Edits to a minibinder against a C-type lectin domain-containing protein from Onchocercidae

Target sequence: MRFLESENISAVKYERMCVEEDAHLVSIHSETENAFVYGLAGCERVFIGLRGQTSDRFGWLDGSRVDFKNFFPGFPLGTQYCAYMSGESMFWYTDSCFTKGCAVCKKVN

Starting binder: MPLSAEERRRRRLRNLRFALRLARAEGDTVSPEFVEKDGKLTVEFNLDLPPRKSDGGSGSPPPTTSVTLIALHPFTPEDVEAVAALLREQ

A model of the two together, with the target as the first chain:
């Protein structure tokens, strides 16, 4: 496993790094998981494993069902295909998959 | 402007304290692990989470989901010690 020394990495590259750990960018299915993702990060933009399709629909990269959402009002925006959690709150936002931030992986055991 | 290391540590500790309190209230099992790889330190959280609609069934509880949450950036030794101290409070 390789740790990053910089937050200068896109969400696309973070998913590759999670896969190297037999994981995916985190999927979030409860307030408890959301809180731990928030607590583990420490940067201003934490990429999560939610991805937009060509419509306004989103899905988890690990294939799990979207049964919990914590978007800030007005999000998701249909033209942004990646999601992140704010480092200042637990709300989710959408943006380009090529913006920069940090990430949390999730491995199902 | 990026957060300073101290501000990031303070937010991380506040947020983890909240998450640990919430997990206890929800009956989730949390097992932290301090990990060193390539000379870098981090904290991983192993969670045993019940299904989200476990409002009491017959005699058999639904199976838990065991997951590990992994941060992809290193913790400083000071960050690790602060998390360790927080965990001792629980």
């Amino acid at each position: 496993m390789r740790f990053l020394e910089s937050e200068n990495i896109s969400a696309v590259k973070y998913e590759r790094m999670c896969v190297e750990e037999d994981a995916h960018l985190v999927s979030i299915h409860s307030e408890t998981e959301n809180a731990f993702v928030y607590g583990l990060a420490g940067c201003e933009r934490v990429f999560i494993g939610l991805r937009g399709q060509t419509s306004d629909r989103f899905g988890w990269l690990d294939g799990s069902r979207v049964d919990f959402k914590n978007f800030f009002p007005g999000f998701p925006l249909g033209t942004q295909y990646c999601a992140y959690m704010s480092g200042e709150s637990m709300f989710w936002y959408t943006d380009s998959c090529f913006t920069k931030g940090c990430a949390v992986c999730k491995k199902v055991n | 402007m990026p957060l300073s290391a101290e501000e990031r540590r303070r937010r991380r500790l506040r947020n983890l304290r909240f998450a640990l309190r919430l997990a206890r209230a929800e009956g989730d099992t949390v097992s932290p692990e301090f990990v060193e790889k390539d000379g870098k330190l981090t904290v991983e959280f192993n969670l045993d989470l019940p299904p989200r609609k476990s409002d009491g069934g017959s005699g058999s509880p639904p199976p838990t989901t065991s997951v590990t949450l992994i941060a992809l950036h290193p913790f400083t030794p000071e960050d690790v010690e602060a998390v360790a101290a927080l965990l001792r409070e629980q």

All structures and effects on binding described here are computed predictions, not measurements.

Trial 1. Benchmarked against the template (the best design so far, initially the starting binder), R12G/R52N ranks lower for predicted binding. Binder R12 gives up its hydrogen bond to the backbone of target A41, and binder L16 leaves target G39. R52N removes an unfavorable approach to target R65, but also packing on target D67. The lost contacts may explain the decline, though neither edit is tested alone.

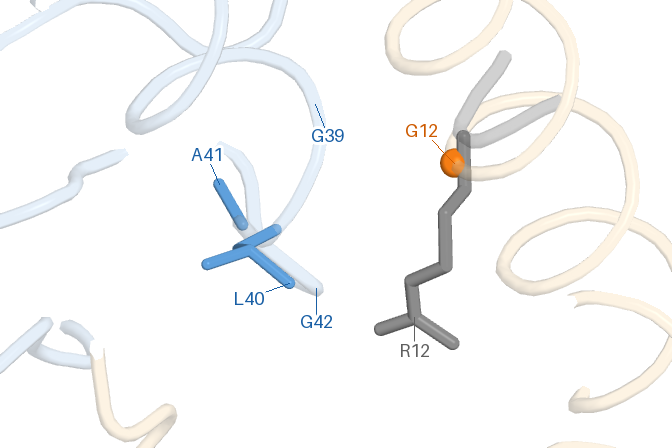
R12G near target G39, L40, A41 and G42, with the old side chain in gray, the new one in orange and target residues in blue. These views use one predicted model apiece and draw its polar contacts as dashes; a bond that most other predictions lack is treated as absent in the text.

Trial 2. Given A19D/P74K, the variant is expected to fall far short of the template in binding. No reliable pose emerges. In the template, binder A19 rests against target A35 and F36, while P74 has no stable contact. A carboxylate pressed into this nonpolar surface is the likelier cause, although losing proline could also disturb the binder's loop.

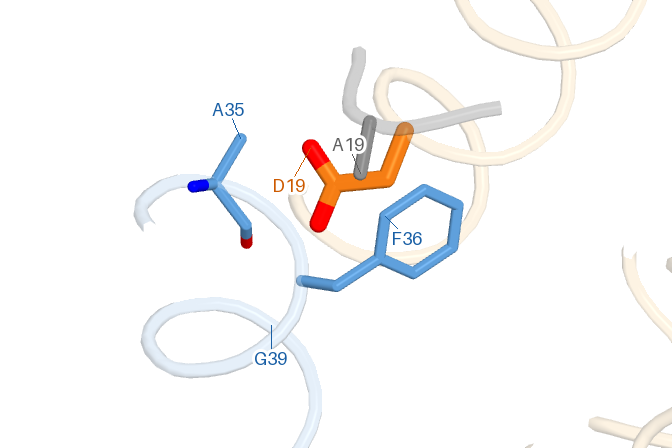
A19D beside target A35, F36 and G39.

Trial 3. For M1L/K40L, the predicted outcome is essentially unchanged affinity. Binder position 1 only grazes the target with either residue. Binder L40 lies against target F3 as K40 did, suggesting that this contact needs only a hydrocarbon chain. The template is retained.

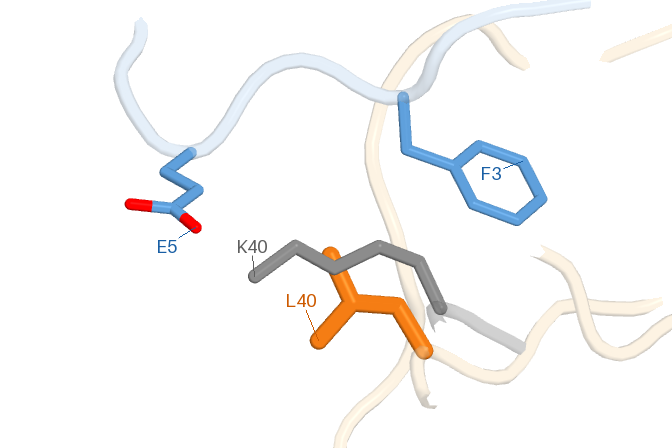
K40L beside target F3 and E5.

Trial 4. The modelled outcome of L47N for engagement of the target is little change. Binder position 47 loses its contact with target F36, as does A23. Binder R12 and L16 meanwhile gain contacts with target L40, which may compensate. The edit is not kept.

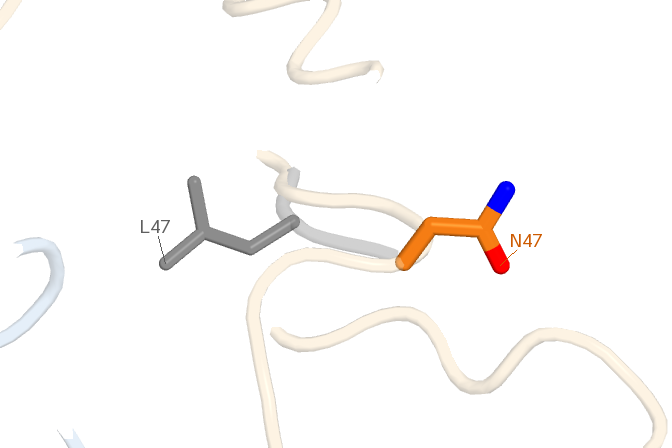
L47N, with the old binder laid onto the new pose and no target residue close enough to draw.

Trial 5. L16V/E26D seems to diminish predicted affinity. Binder V16 still meets target G39, and D26 forms a hydrogen bond to target T32, which E26 only brushed. These contacts do not explain the loss. Valine and aspartate both favor helices less than the residues they replace, so a less stable first helix is one possibility.

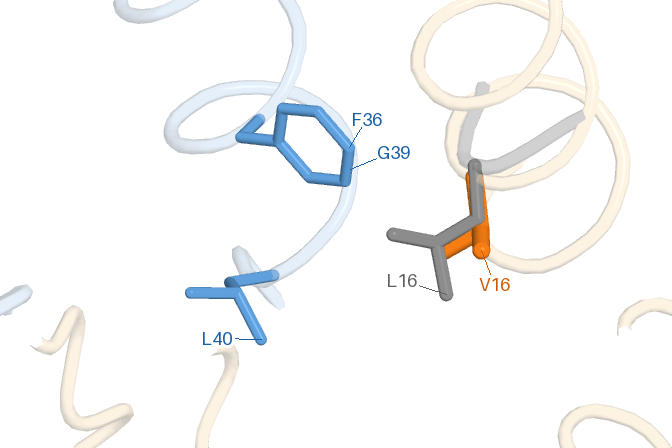
L16V near target F36, G39 and L40.

Trial 6. Compared with the template, L72F ranks lower for predicted binding. Binder L72 sits against target Y14, M17 and C105 and forms a backbone hydrogen bond with target A103. Phenylalanine keeps the packing and reaches target C18, but the hydrogen bond disappears. The larger ring may push the binder's backbone out of position.

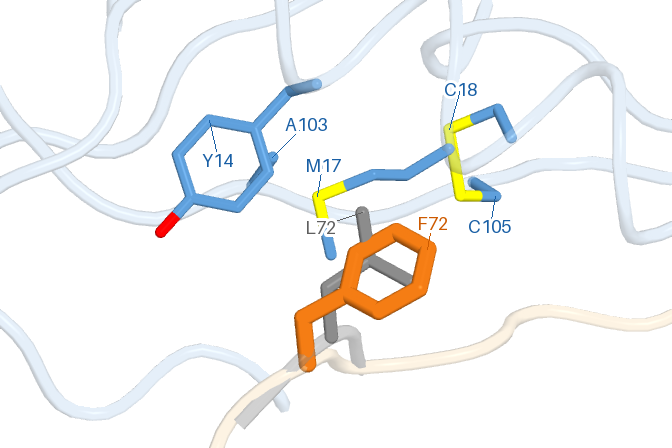
L72F among target Y14, M17, C18, A103 and C105.

Trial 7. With V67M/A71P, the variant is expected to surpass the template in binding. Both edits lie in the binder's third strand, which pairs with a target strand. Binder M67 keeps target K106 and exchanges V108 for E33, while P71 settles against target L40, which alanine scarcely reached. Proline may also stiffen the strand's end, but the two contributions cannot be separated. This variant becomes the template.

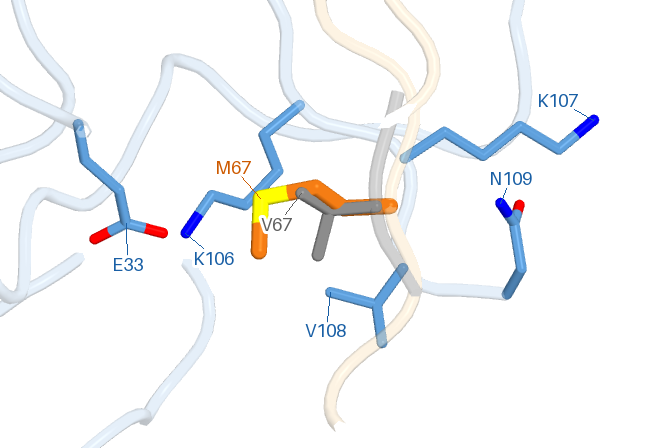
V67M near target E33, K106, K107, V108 and N109.

Trial 8. For A19G, the prediction is about the same affinity. Without its methyl group, binder position 19 only skims target T32, A35 and F36. The alanine's packing therefore appears dispensable, and any harm from aspartate in trial 2 would more likely reflect added charge or bulk. The template stands.

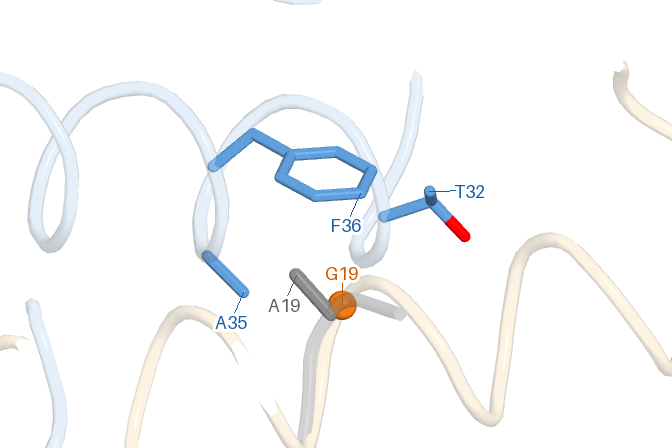
A19G facing target T32, A35 and F36.

Trial 9. The computed outcome of F45D for target engagement is a large loss. Binder F45, in the second strand, lies against target F36 and L40. Aspartate holds neither, and the pose shifts. New contacts from binder R8, R11 and R12 do not make up the difference, suggesting that the ring anchors the binder on this hydrophobic patch.

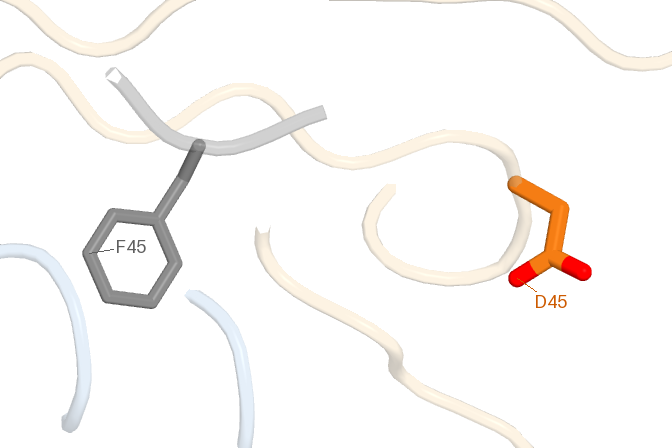
F45D, with the old binder laid onto the new pose and no target residue within drawing range.

Trial 10. L49G/F75P seems to diminish predicted affinity sharply. Binder L49 loses its packing on target E33, F75 its marginal contact with target L40, and A23 its contact with target F36. These losses look modest for so large an effect. Removing either bulky side chain may also undermine the binder's own fold.

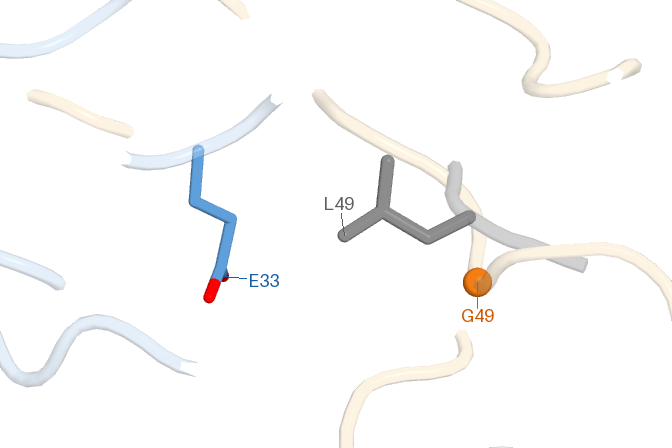
L49G beside target E33.

Trial 11. Benchmarked against the template, N15Y ranks higher for predicted binding. Binder N15, in the first helix, packs only against target Y38. Tyrosine keeps that contact, extends to target E88 and M90, and hydrogen-bonds to the E88 backbone. Its length and polar tip plausibly let it bridge the target's helix and neighboring loop. N15Y is carried forward.

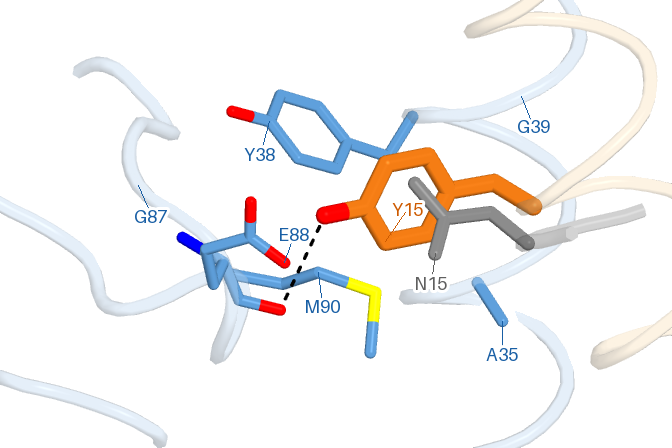
N15Y near target Y38, G87, E88 and M90.

Trial 12. Given L22W/K40E, the variant is expected to bind less well than the template. Binder W22 hydrogen-bonds to target T32 but loses leucine's contact with target E31, and binder E40 no longer touches target F3 steadily. The bond from binder Y15 to target E88 also disappears. Either edit could be responsible.

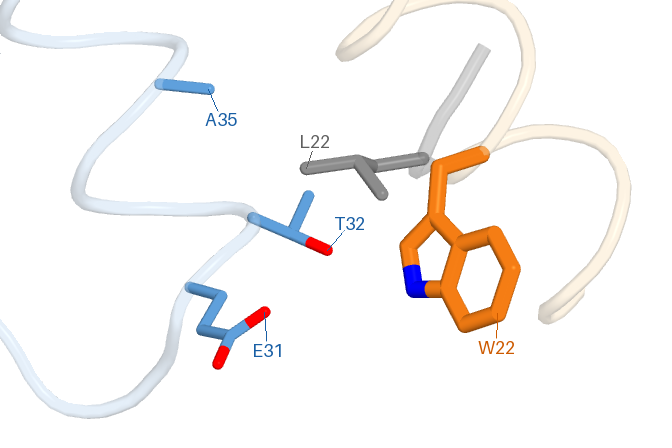
L22W beside target E31, T32 and A35.

Trial 13. For Y15R/K37R, the predicted outcome is similar affinity. Binder R15 lies along target Y38 and G39 and hydrogen-bonds to Y38 and the G87 backbone, while binder R37 preserves the salt bridge to target E21. Position 15 thus seems to accept another long side chain that reaches the same loop. The template keeps Y15 and K37.

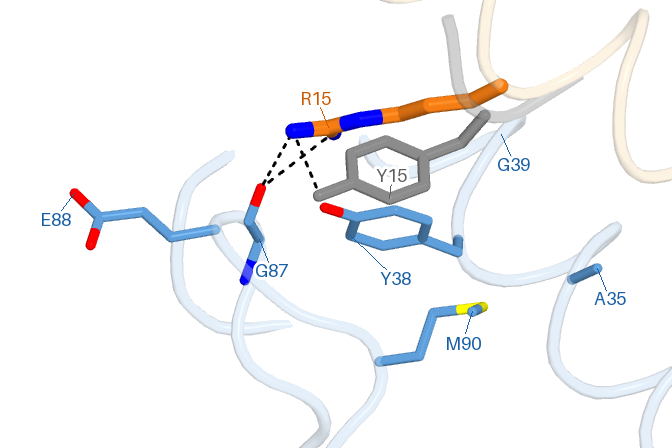
Y15R near target Y38, G39, G87 and E88.

Trial 14. The modelled outcome of T68D for engagement of the target is no appreciable change. Like threonine, binder D68 pairs with the backbone of target K107 and hydrogen-bonds to target N109. Strand pairing uses main-chain atoms, which probably explains the tolerance. The edit is not adopted.

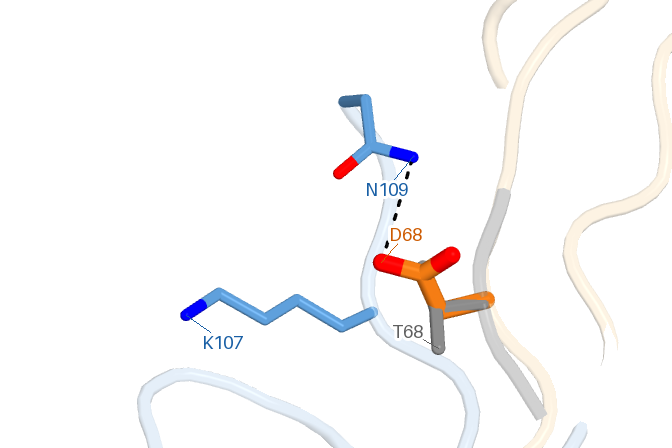
T68D beside target K107 and N109.

Trial 15. L22Y seems to weaken predicted binding. Binder Y22 keeps target T32 but loses E31, and binder Y15 loses its bond to the target E88 backbone. Both losses also accompany tryptophan in trial 12, suggesting that a large ring here displaces the binder's first helix.

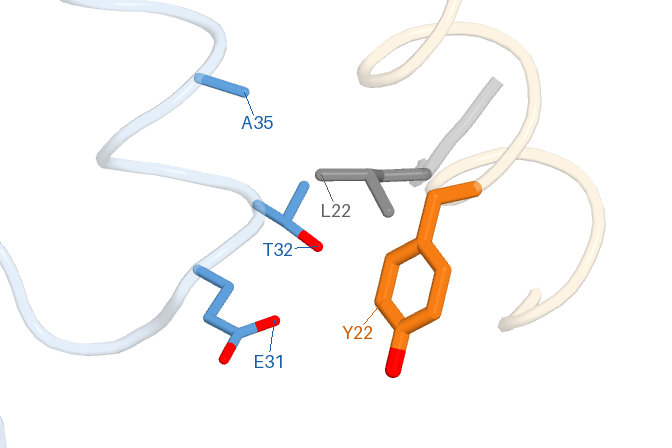
L22Y beside target E31, T32 and A35.

Trial 16. Relative to the template, A19G/H73N ranks higher for predicted binding. Binder H73 rests on target L4 and C102. The smaller asparagine keeps C102 and adds hydrogen bonds to target Y14 and the A103 backbone, while binder G19 again makes only glancing contact. Since A19G alone is neutral on an earlier template, H73N is the likelier source of the gain. Both edits are kept.

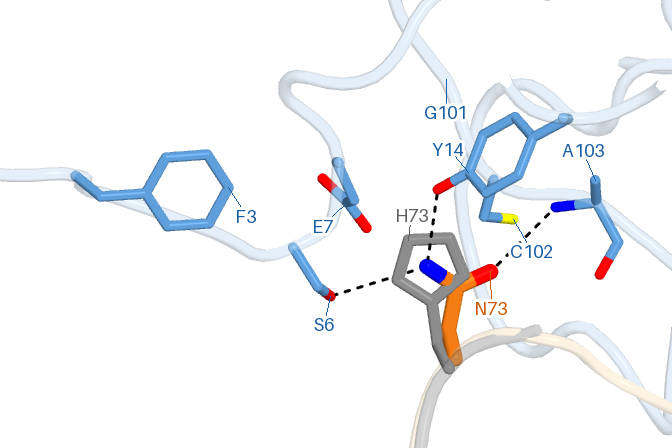
H73N near target Y14, C102 and A103.

The best design overall is that of trial 16. It carries N15Y/A19G/V67M/A71P/H73N, has a confidently modelled interface and is predicted to bind far better than the starting binder.

Final binder: MPLSAEERRRRRLRYLRFGLRLARAEGDTVSPEFVEKDGKLTVEFNLDLPPRKSDGGSGSPPPTTSMTLIPLNPFTPEDVEAVAALLREQ

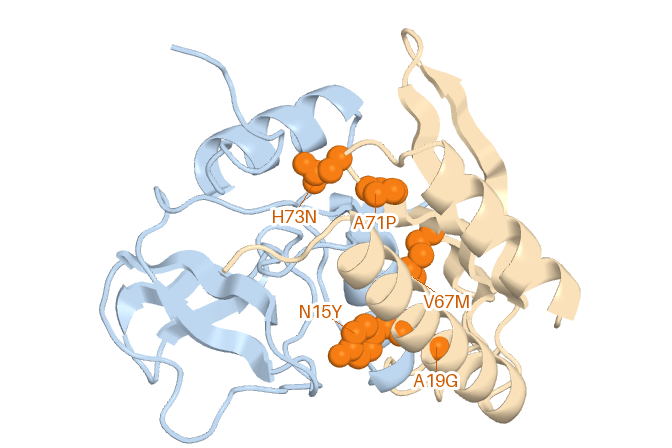
The final complex, with the target in pale blue, the binder in pale orange and side chains that differ from the start as orange spheres.

The predictions favor a binder that covers target F36 and L40 with hydrophobic side chains. Binder F45 appears central, with L16 and P71 nearby, whereas L47 is replaceable. They also favor backbone pairing of binder residues 66–72 along target A103–N109, with methionine at 67 and proline at 71 as a pair, leucine at 72, and probably asparagine at 73 to bond with target Y14 and A103.

On the binder's first helix, they favor a long side chain with a polar tip at 15 (tyrosine, or apparently arginine) that spans target Y38 and the G87–E88 loop. Position 19 suits alanine or glycine, and position 22 suits leucine against target E31 and T32.

The predictions disfavor aspartate at binder position 45 and probably 19, and aromatic rings at 22 and 72. Binder R12, L16, L49 and F75 are more safely retained, although each is altered only alongside another edit. An added hydrogen bond or wider packing does not by itself ensure better predicted binding.